# Fitting a minibinder to a DUF3806 protein

A phenylalanine on a loop, with an aspartate right beside it, marks this site on a DUF3806 domain-containing protein from Actinomycetes. From that loop the site extends across two strand residues to a helix bearing both hydrophobic and basic side chains. A 65-residue minibinder lays its first helix along this surface, while the following loop and its third helix reach the edges.

Target sequence: MTDATDDQVFADWLEAMHPRLSRFEDFLLPANVIHEDGTQEPFLRDYSRESLEQLEQFILDRWPTQAAFLEESDTDFIDGATRYIGETLLRAYGGGWHLNDVPTFDSSGRPFVLLDTLDKTPITPFFLLTALLKRRTGRELTRVYDGQALNIAERREQEGPDWQPRRDPVPGITS

Starting binder: MDEKYKIYLRQEIYDYVLLDGIPSPESVTEDFTDKVKEIYKEVLDNPEDYDQESIKKLVDKILSQ

Here is the predicted structure of the unmutated complex.
Amino acid sequence: MTDATDDQVFADWLEAMHPRLSRFEDFLLPANVIHEDGTQEPFLRDYSRESLEQLEQFILDRWPTQAAFLEESDTDFIDGATRYIGETLLRAYGGGWHLNDVPTFDSSGRPFVLLDTLDKTPITPFFLLTALLKRRTGRELTRVYDGQALNIAERREQEGPDWQPRRDPVPGITS
Amino acid sequence: MDEKYKIYLRQEIYDYVLLDGIPSPESVTEDFTDKVKEIYKEVLDNPEDYDQESIKKLVDKILSQ
């Protein structure tokens, strides 16, 4: 019963990817980044490295501590940010969404991405969110993005110049 | 050993190093990188010896050297 319930919850979570990403992008992120000097630029929703940099800065500005952020760990924002970060990595580097189902791990029950690198790099976006708030460097999401680009380049070197990362299908996102 | 379990061991290493072990950018040295590779090799060569708690102990030991 519990394992079947976990499988169905994860399947439902995946099926909701498109509407949950749309909600995050349209309603939970601001339309613009407003700088200290009053200048503005669009808040990007294009699954780019720059969009991750903007997202990280927005999160750091909104939550002064990791504890404040964790108070909202079951909110629409945390769900949307998880999906956005994971999808950004998957669109760049291939792989797919997975769920850790081993109860003795802290990451049990958290969706993670398994990237199409040589070592099949697993990244748990929720823990990436909590880590960036703990460190508050402003560069944690882009550090991960850049590091995985190097890992993909390494795999391409071994596989050959025509190799491309492949991603698992997600309903409504990849057809 | 179950290859799926090896994935979860790698997940735990990454998450623990990211959350508790990754230093400031200045501390990400060749030595740090070599130590992280040593951790992955030990765990994945001996997956039956590791779970979440023993991975944390291994990471703490190696990164403190």
């Amino acid at each position: 019963m519990t394992d079947a319930t976990d499988d169905q919850v994860f399947a439902d979570w995946l099926e909701a990817m498109h509407p949950r990403l749309s909600r995050f992008e349209d309603f939970l992120l601001p339309a613009n980044v407003i700088h200290e000097d009053g200048t503005q630029e669009p808040f990007l929703r294009d699954y780019s490295r720059e969009s991750l940099e903007q997202l990280e800065q927005f999160i750091l500005d909104r939550w002064p501590t990791q504890a404040a952020f964790l108070e909202e760990s079951d909110t629409d924002f945390i769900d949307g940010a998880t999906r956005y970060i994971g999808e950004t990595l998957l669109r760049a580097y291939g792989g797919g969404w997975h769920l850790n189902d081993v109860p003795t791990f802290d990451s049990s029950g958290r969706p993670f991405v398994l990237l199409d690198t040589l070592d099949k790099t697993p990244i748990t976006p929720f823990f990436l969110l909590t880590a960036l708030l703990k460190r508050r460097t402003g560069r944690e999401l882009t550090r991960v993005y850049d590091g995985q680009a190097l890992n993909i380049a390494e795999r391409r070197e071994q596989e050959g110049p025509d190799w491309q990362p492949r991603r698992d299908p997600v309903p409504g996102i990849t057809s | 050993m179950d290859e799926k379990y090896k994935i979860y061991l790698r997940q735990e290493i990454y998450d623990y190093v990211l959350l508790d072990g990754i230093p400031s950018p200045e501390s990400v040295t060749e030595d740090f990188t070599d130590k992280v590779k040593e951790i992955y090799k030990e765990v994945l060569d001996n997956p039956e010896d590791y779970d979440q708690e023993s991975i944390k102990k291994l990471v703490d030991k190696i990164l403190s050297q």

All structures and effects on binding here are computed, not measured, and reflect how a structure prediction model judges the interface. Each round mutates the reference, meaning the best design so far, and is compared with it. Mutations always refer to the binder.

## Helix 1 and its flanking contacts

What does L19A+I22V do? Binder Leu19, in helix 1, rests against target Phe127 and Ala131, while the backbone of loop residue Ile22 hydrogen-bonds to target Arg135. Predicted binding is unchanged, and the start remains the reference. Ala19 trades the hydrophobic contacts for a backbone hydrogen bond to target Lys134. Val22 keeps the Arg135 bond, plausibly because a backbone interaction needs no particular side chain.

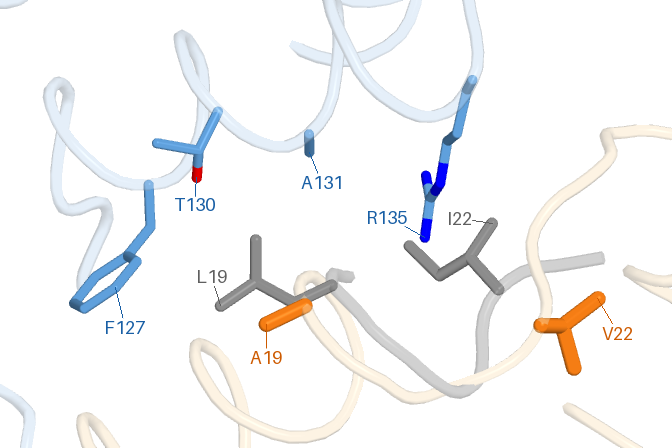
L19A+I22V near target Phe127, Ala131 and Arg135, with old side chains gray, new ones orange and target residues blue. Here and below, any dashes link polar atoms that lie close in one sampled model; only those that persist from model to model count as bonds in the text.

How does Q52Y fare? Binder Gln52, in helix 3, touches target Phe105 and hydrogen-bonds to the side chain and backbone of Asp106. The mutation is predicted to be tolerated, but is not kept. Tyr52 finds no steady partner, while binder Glu12 bonds to the Asp106 backbone, bringing like charges close. Gln52's contacts appear dispensable or replaceable.

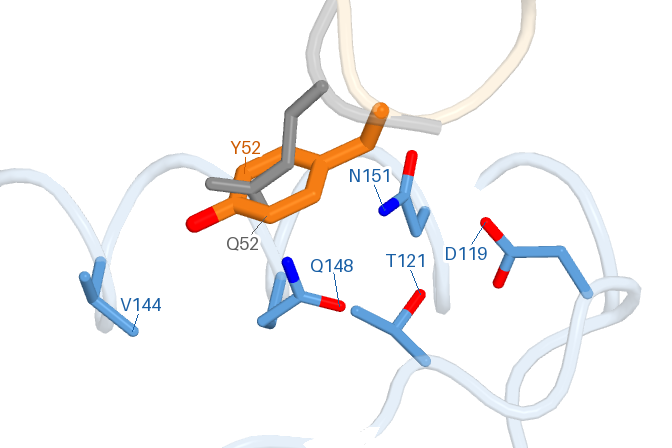
Q52Y, with the old binder laid onto the new pose, near target Asp119, Thr121, Val144 and Gln148.

What follows from V17I, at a helix 1 valine that only grazes target Arg135? The design ranks about the same, so valine stays. Ile17 is just as peripheral, suggesting that its extra carbon has little to bury against.

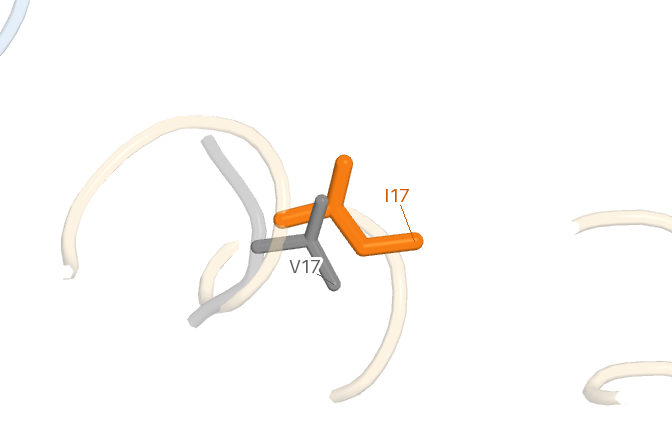
V17I, with no target residue close enough to be drawn.

How does R10K compare? Binder Arg10, in helix 1, hydrogen-bonds to the backbone of target Asp119 and Lys120 and lies against Pro122. Predicted binding is unchanged, as is the reference. Lys10 reproduces these contacts, so either long, positive hydrogen-bond donor seems to suit the target's backbone carbonyls.

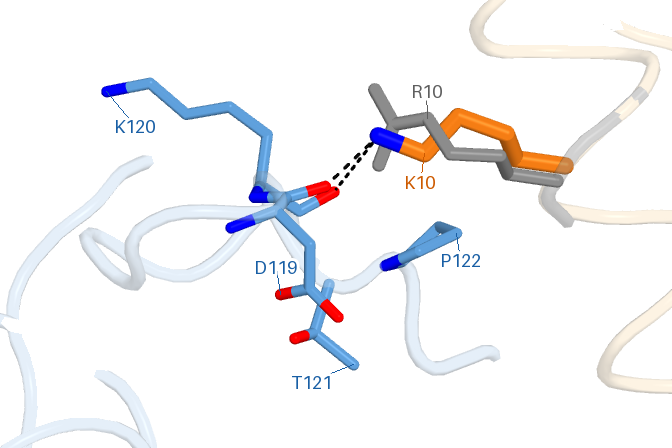
R10K beside target Asp119, Lys120, Thr121 and Pro122.

What about R10D+Q52V, which replaces that same arginine along with the glutamine facing target Phe105 and Asp106? The pair ranks worse and is dropped. The model cannot place this binder with confidence, so there are no new contacts to read. Aspartate is the likelier cause, being short, negative and unable to donate to carbonyls, whereas position 52 has already tolerated losing its contacts. Neither mutation is tested alone, however.

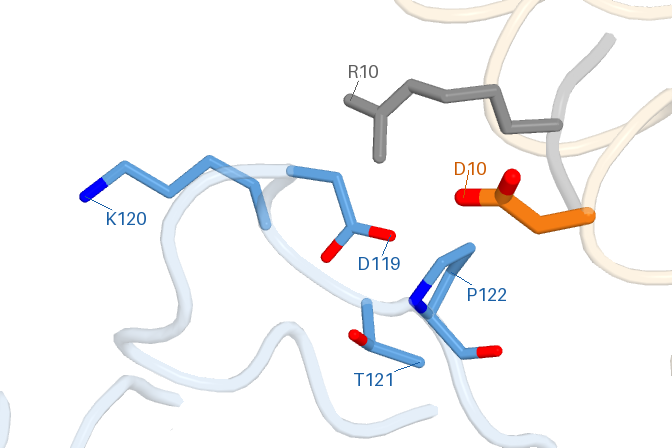
R10D, with the variant laid onto the earlier pose, beside target Asp119, Lys120 and Pro122.

## Around the target's Phe105 and Phe112

What is the effect of Y8R+K56Q? Binder Tyr8, in helix 1, nestles among target Asn100, Val102, Phe105 and Phe112 and hydrogen-bonds to the Leu99 backbone. Binder Lys56, in helix 3, forms a salt bridge with target Asp106. The calculation disfavors the pair, which yields no reliable pose and is discarded. Putting a charge in a largely hydrophobic pocket could be responsible, as could neutralizing the partner of Asp106.

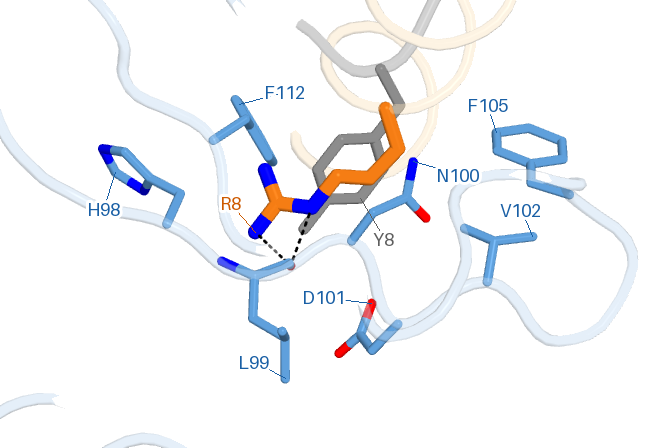
Y8R among target Leu99, Asn100, Val102, Phe105 and Phe112.

What happens with Q11L? Binder Gln11, midway along helix 1, hydrogen-bonds to target Asn100 and Thr124 and contacts Phe112 and Pro122. Leucine is predicted to be tolerated, though it does not displace the reference. It gives up the hydrogen bonds but touches target Phe112, Pro122 and now Ile123, so hydrophobic burial may offset the polar loss.

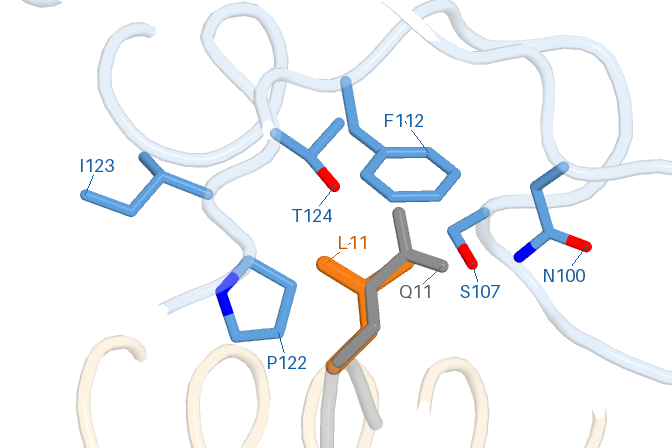
Q11L among target Asn100, Phe112, Pro122, Ile123 and Thr124.

And Q11I, which puts leucine's isomer in place of the same hydrogen-bonding glutamine? Predicted binding is reduced, and Gln11 stays. No dependable pose emerges. Lost hydrogen bonds alone are an unlikely explanation, since leucine lacks them too. Shape is more plausible: isoleucine branches next to the backbone, which suits a helix less well and may keep it from fitting as leucine does.

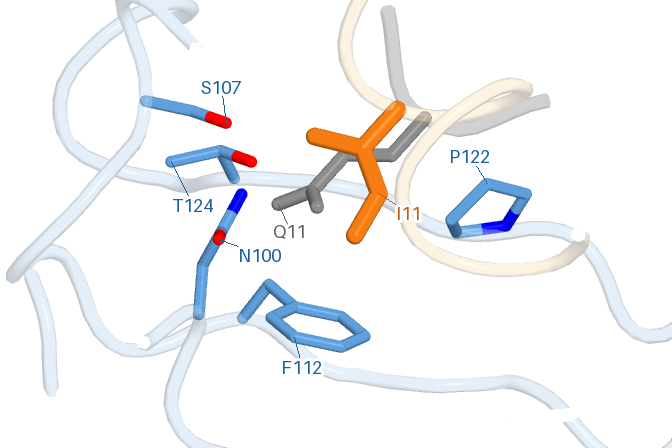
Q11I among target Asn100, Ser107, Phe112, Pro122 and Thr124.

## The basic edge and the Asp106 loop

How does P25E affect the complex? Binder Pro25, in the loop after helix 1, leans on target Arg143. The mutation is predicted to be damaging and is set aside. Although glutamate might be expected to pair with arginine, the binder's placement becomes uncertain. Proline's compact ring or its restraint of the loop may matter more than complementary charge.

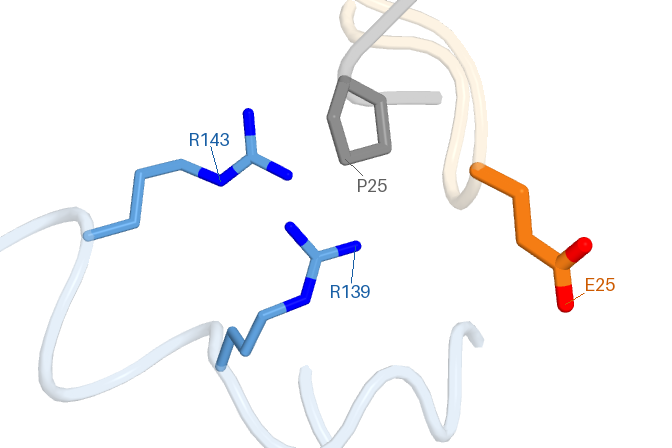
P25E, with the variant laid onto the earlier pose, near target Arg139 and Arg143.

What does G21K do at the end of helix 1, where glycine has no steady contact with the target? Predicted binding is improved, and this design becomes the reference. Lys21 merely brushes target Arg135, and binder Asp15 loses its hydrogen bond to target Thr124, so the contacts do not explain the gain. Replacing a flexible glycine might steady the helix end.

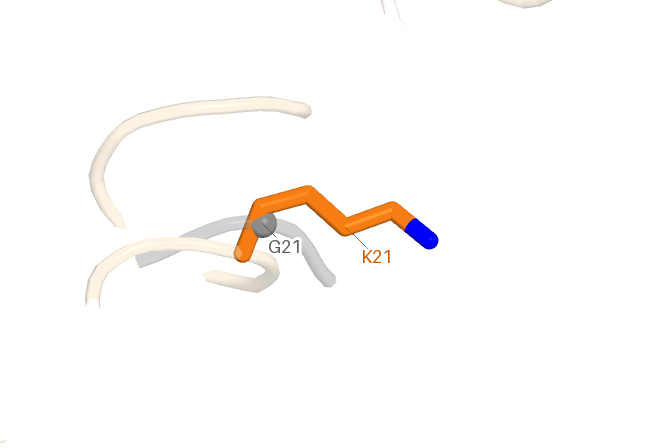
G21K, with no target residue near enough to be shown.

Where does Y8W+D20Q rank? In this reference, binder Tyr8 sits among target Asn100, Val102, Phe105 and Phe112 and hydrogen-bonds to Asp101. Binder Asp20, late in helix 1, forms a salt bridge with target Lys134. The pair ranks worse and is not kept. Trp8 stays in the pocket but loses Phe112 and the hydrogen bond, while Gln20 hardly reaches Lys134. A poorly fitting ring, the missing salt bridge or both could account for this.

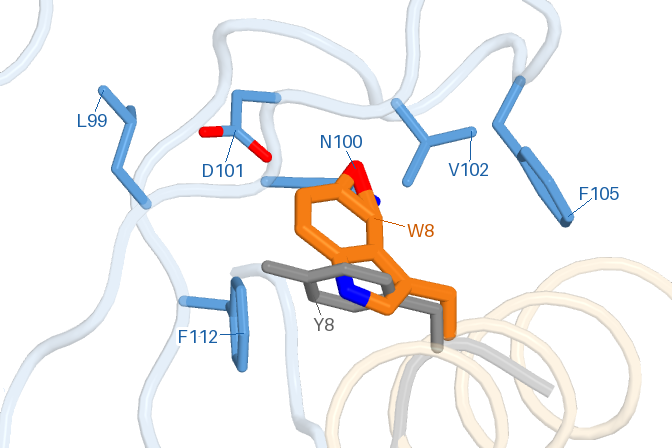
Y8W among target Asn100, Asp101, Val102, Phe105 and Phe112.

What comes of Q52H, at the glutamine that touches target Phe105 and hydrogen-bonds to Asp106? Predicted binding is unchanged, and the reference stands. His52 lies against target Thr104, Phe105 and Asp106 without those hydrogen bonds, again suggesting that they are not essential.

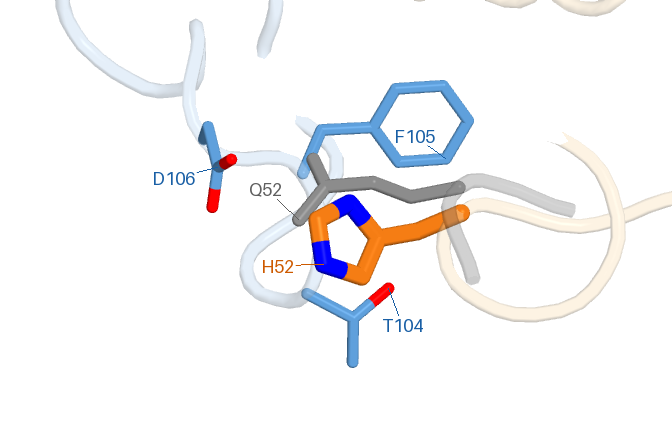
Q52H beside target Thr104, Phe105 and Asp106.

How does K56R fare, at the helix 3 lysine that pairs with target Asp106? It ranks far better and joins G21K in the reference. Arg56 makes the same salt bridge, so no new partner explains the size of the gain. Arginine's longer reach and flat guanidinium group may meet the carboxylate with better geometry.

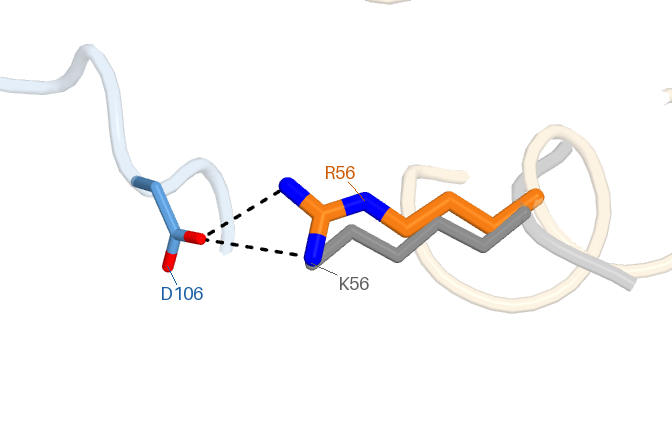
K56R beside target Asp106.

## Along the target's Phe127 helix and beyond

What results from D15K+I22A? In the current reference, binder Asp15 in helix 1 again hydrogen-bonds to target Thr124 and touches Phe127, while the Ile22 backbone bonds to target Arg135. The pair is disfavored by the calculation and dropped. Lys15 keeps Phe127 but loses Thr124, and the salt bridge from binder Asp20 to target Lys134 disappears, among other contacts. Ala22 retains its backbone bond. Suspicion falls on the charge reversal, as the Thr124 bond also lapses with G21K, but alanine may contribute.

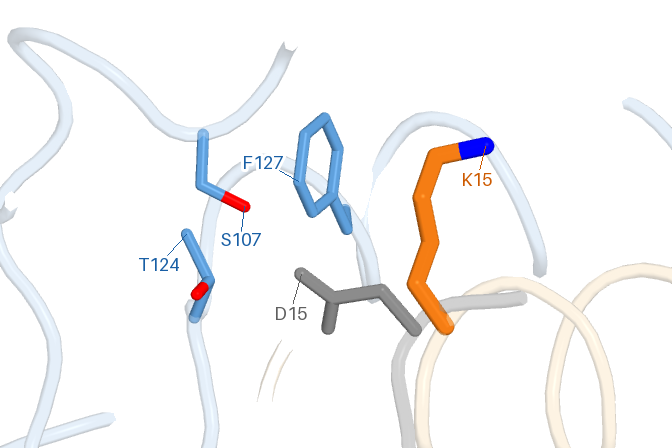
D15K near target Ser107, Thr124 and Phe127.

What does P23K+K61E bring? Binder Pro23, in the loop, skims target Arg135, and Lys61, in helix 3, has no steady target partner. The pair is predicted to be advantageous, and both mutations enter the reference. Neither new residue engages the target more than before. Helix 1 contacts shift, with binder Tyr14 gaining target Pro122 and binder Arg10 losing its bond to target Lys120, but these offer no clear explanation. An indirect effect is plausible, and neither mutation can be credited alone.

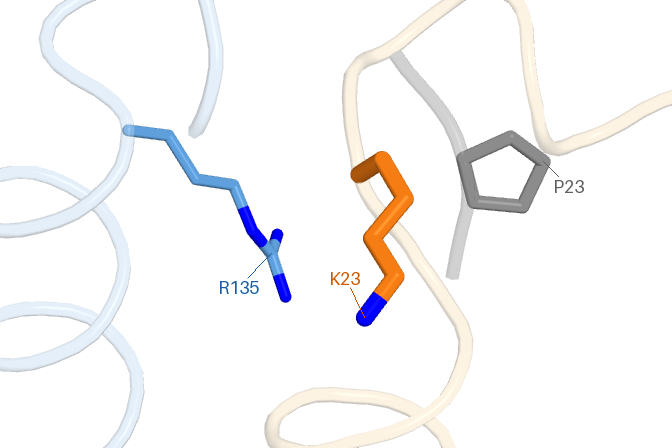
P23K, with the old binder laid onto the new pose, near target Arg135.

How does P25V compare, now that binder Pro25 sits among target Thr137, Arg139, Glu140 and Arg143? Predicted binding is reduced, so proline stays. Val25 reaches only Arg143, and binder Val28 loses its own contact with that arginine. With both a charged and a hydrophobic replacement disfavored, proline's shape and rigidity seem to be what this spot rewards.

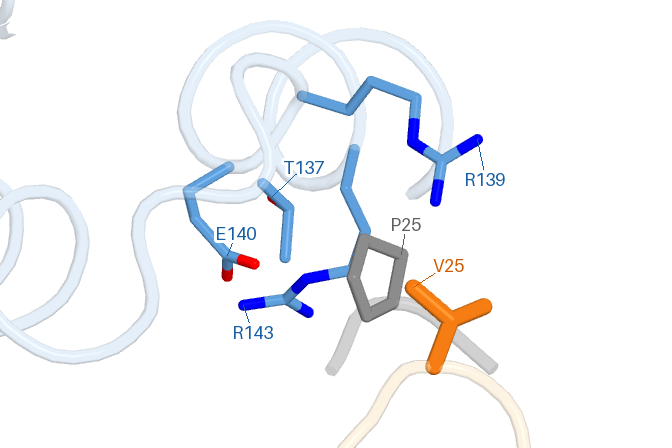
P25V among target Thr137, Arg139, Glu140 and Arg143.

What is the effect of K4R+L19F, at opposite ends of helix 1? Here binder Lys4 scarcely meets target Asp7, and binder Leu19 rests on target Phe127. The pair ranks far worse and is discarded. Yet Arg4 forms salt bridges with target Asp7 and Asp101, and Phe19 touches Phe127 and Ala131. Elsewhere, binder Leu18 loses Phe127 and binder Asp15 loses a hydrogen bond to target Ser107. The bulky ring may disturb its neighbors, but the contacts do not explain so large a drop, and Arg4 cannot be ruled out.

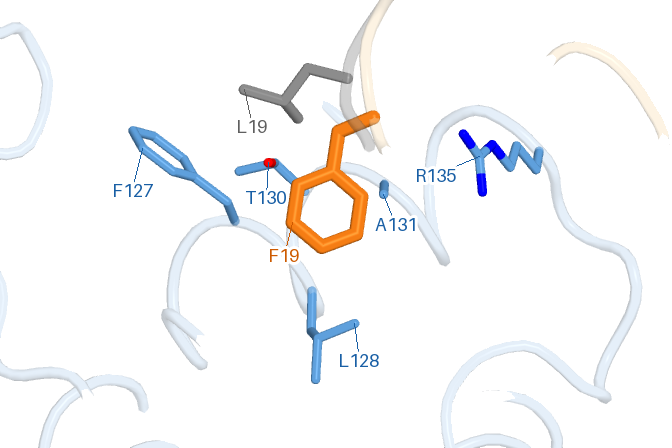
L19F near target Phe127, Leu128, Ala131 and Arg135.

## The whole interface

The best design carries G21K+P23K+K56R+K61E. It ranks far better than the start, and its interface is predicted with confidence.

Final binder: MDEKYKIYLRQEIYDYVLLDKIKSPESVTEDFTDKVKEIYKEVLDNPEDYDQESIRKLVDEILSQ

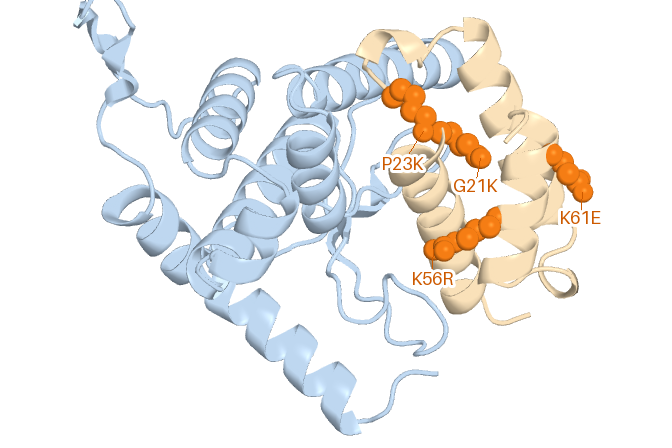
The final complex, with the target pale blue, the binder pale orange and side chains that differ from the start as orange spheres.

The predictions favor an interface built on binder helix 1. Tyr8 fills the pocket by target Phe105 and Phe112, and Asp15 bonds to target Ser107 and Thr124, although the evidence for keeping either comes from paired mutations. Position 10 accepts arginine or lysine, and position 11 glutamine or leucine. Binder Tyr5, Ile7, Tyr14 and Leu18 supply hydrophobic contacts in the model but are never varied.

At the edges, the clearest predicted preferences are arginine at binder position 56, facing target Asp106, and proline at 25, against target Arg143. Lysine is favored over glycine at 21, and Lys23 and Glu61 are favored as a pair. Position 52 tolerates tyrosine or histidine, and position 17 isoleucine.

The calculations argue against isoleucine at 11 and glutamate or valine at 25. With less certainty about which mutation is responsible, they also discourage reversing the charge at 10 or 15, replacing Tyr8, and combining Arg4 with Phe19, even though that pair adds salt bridges.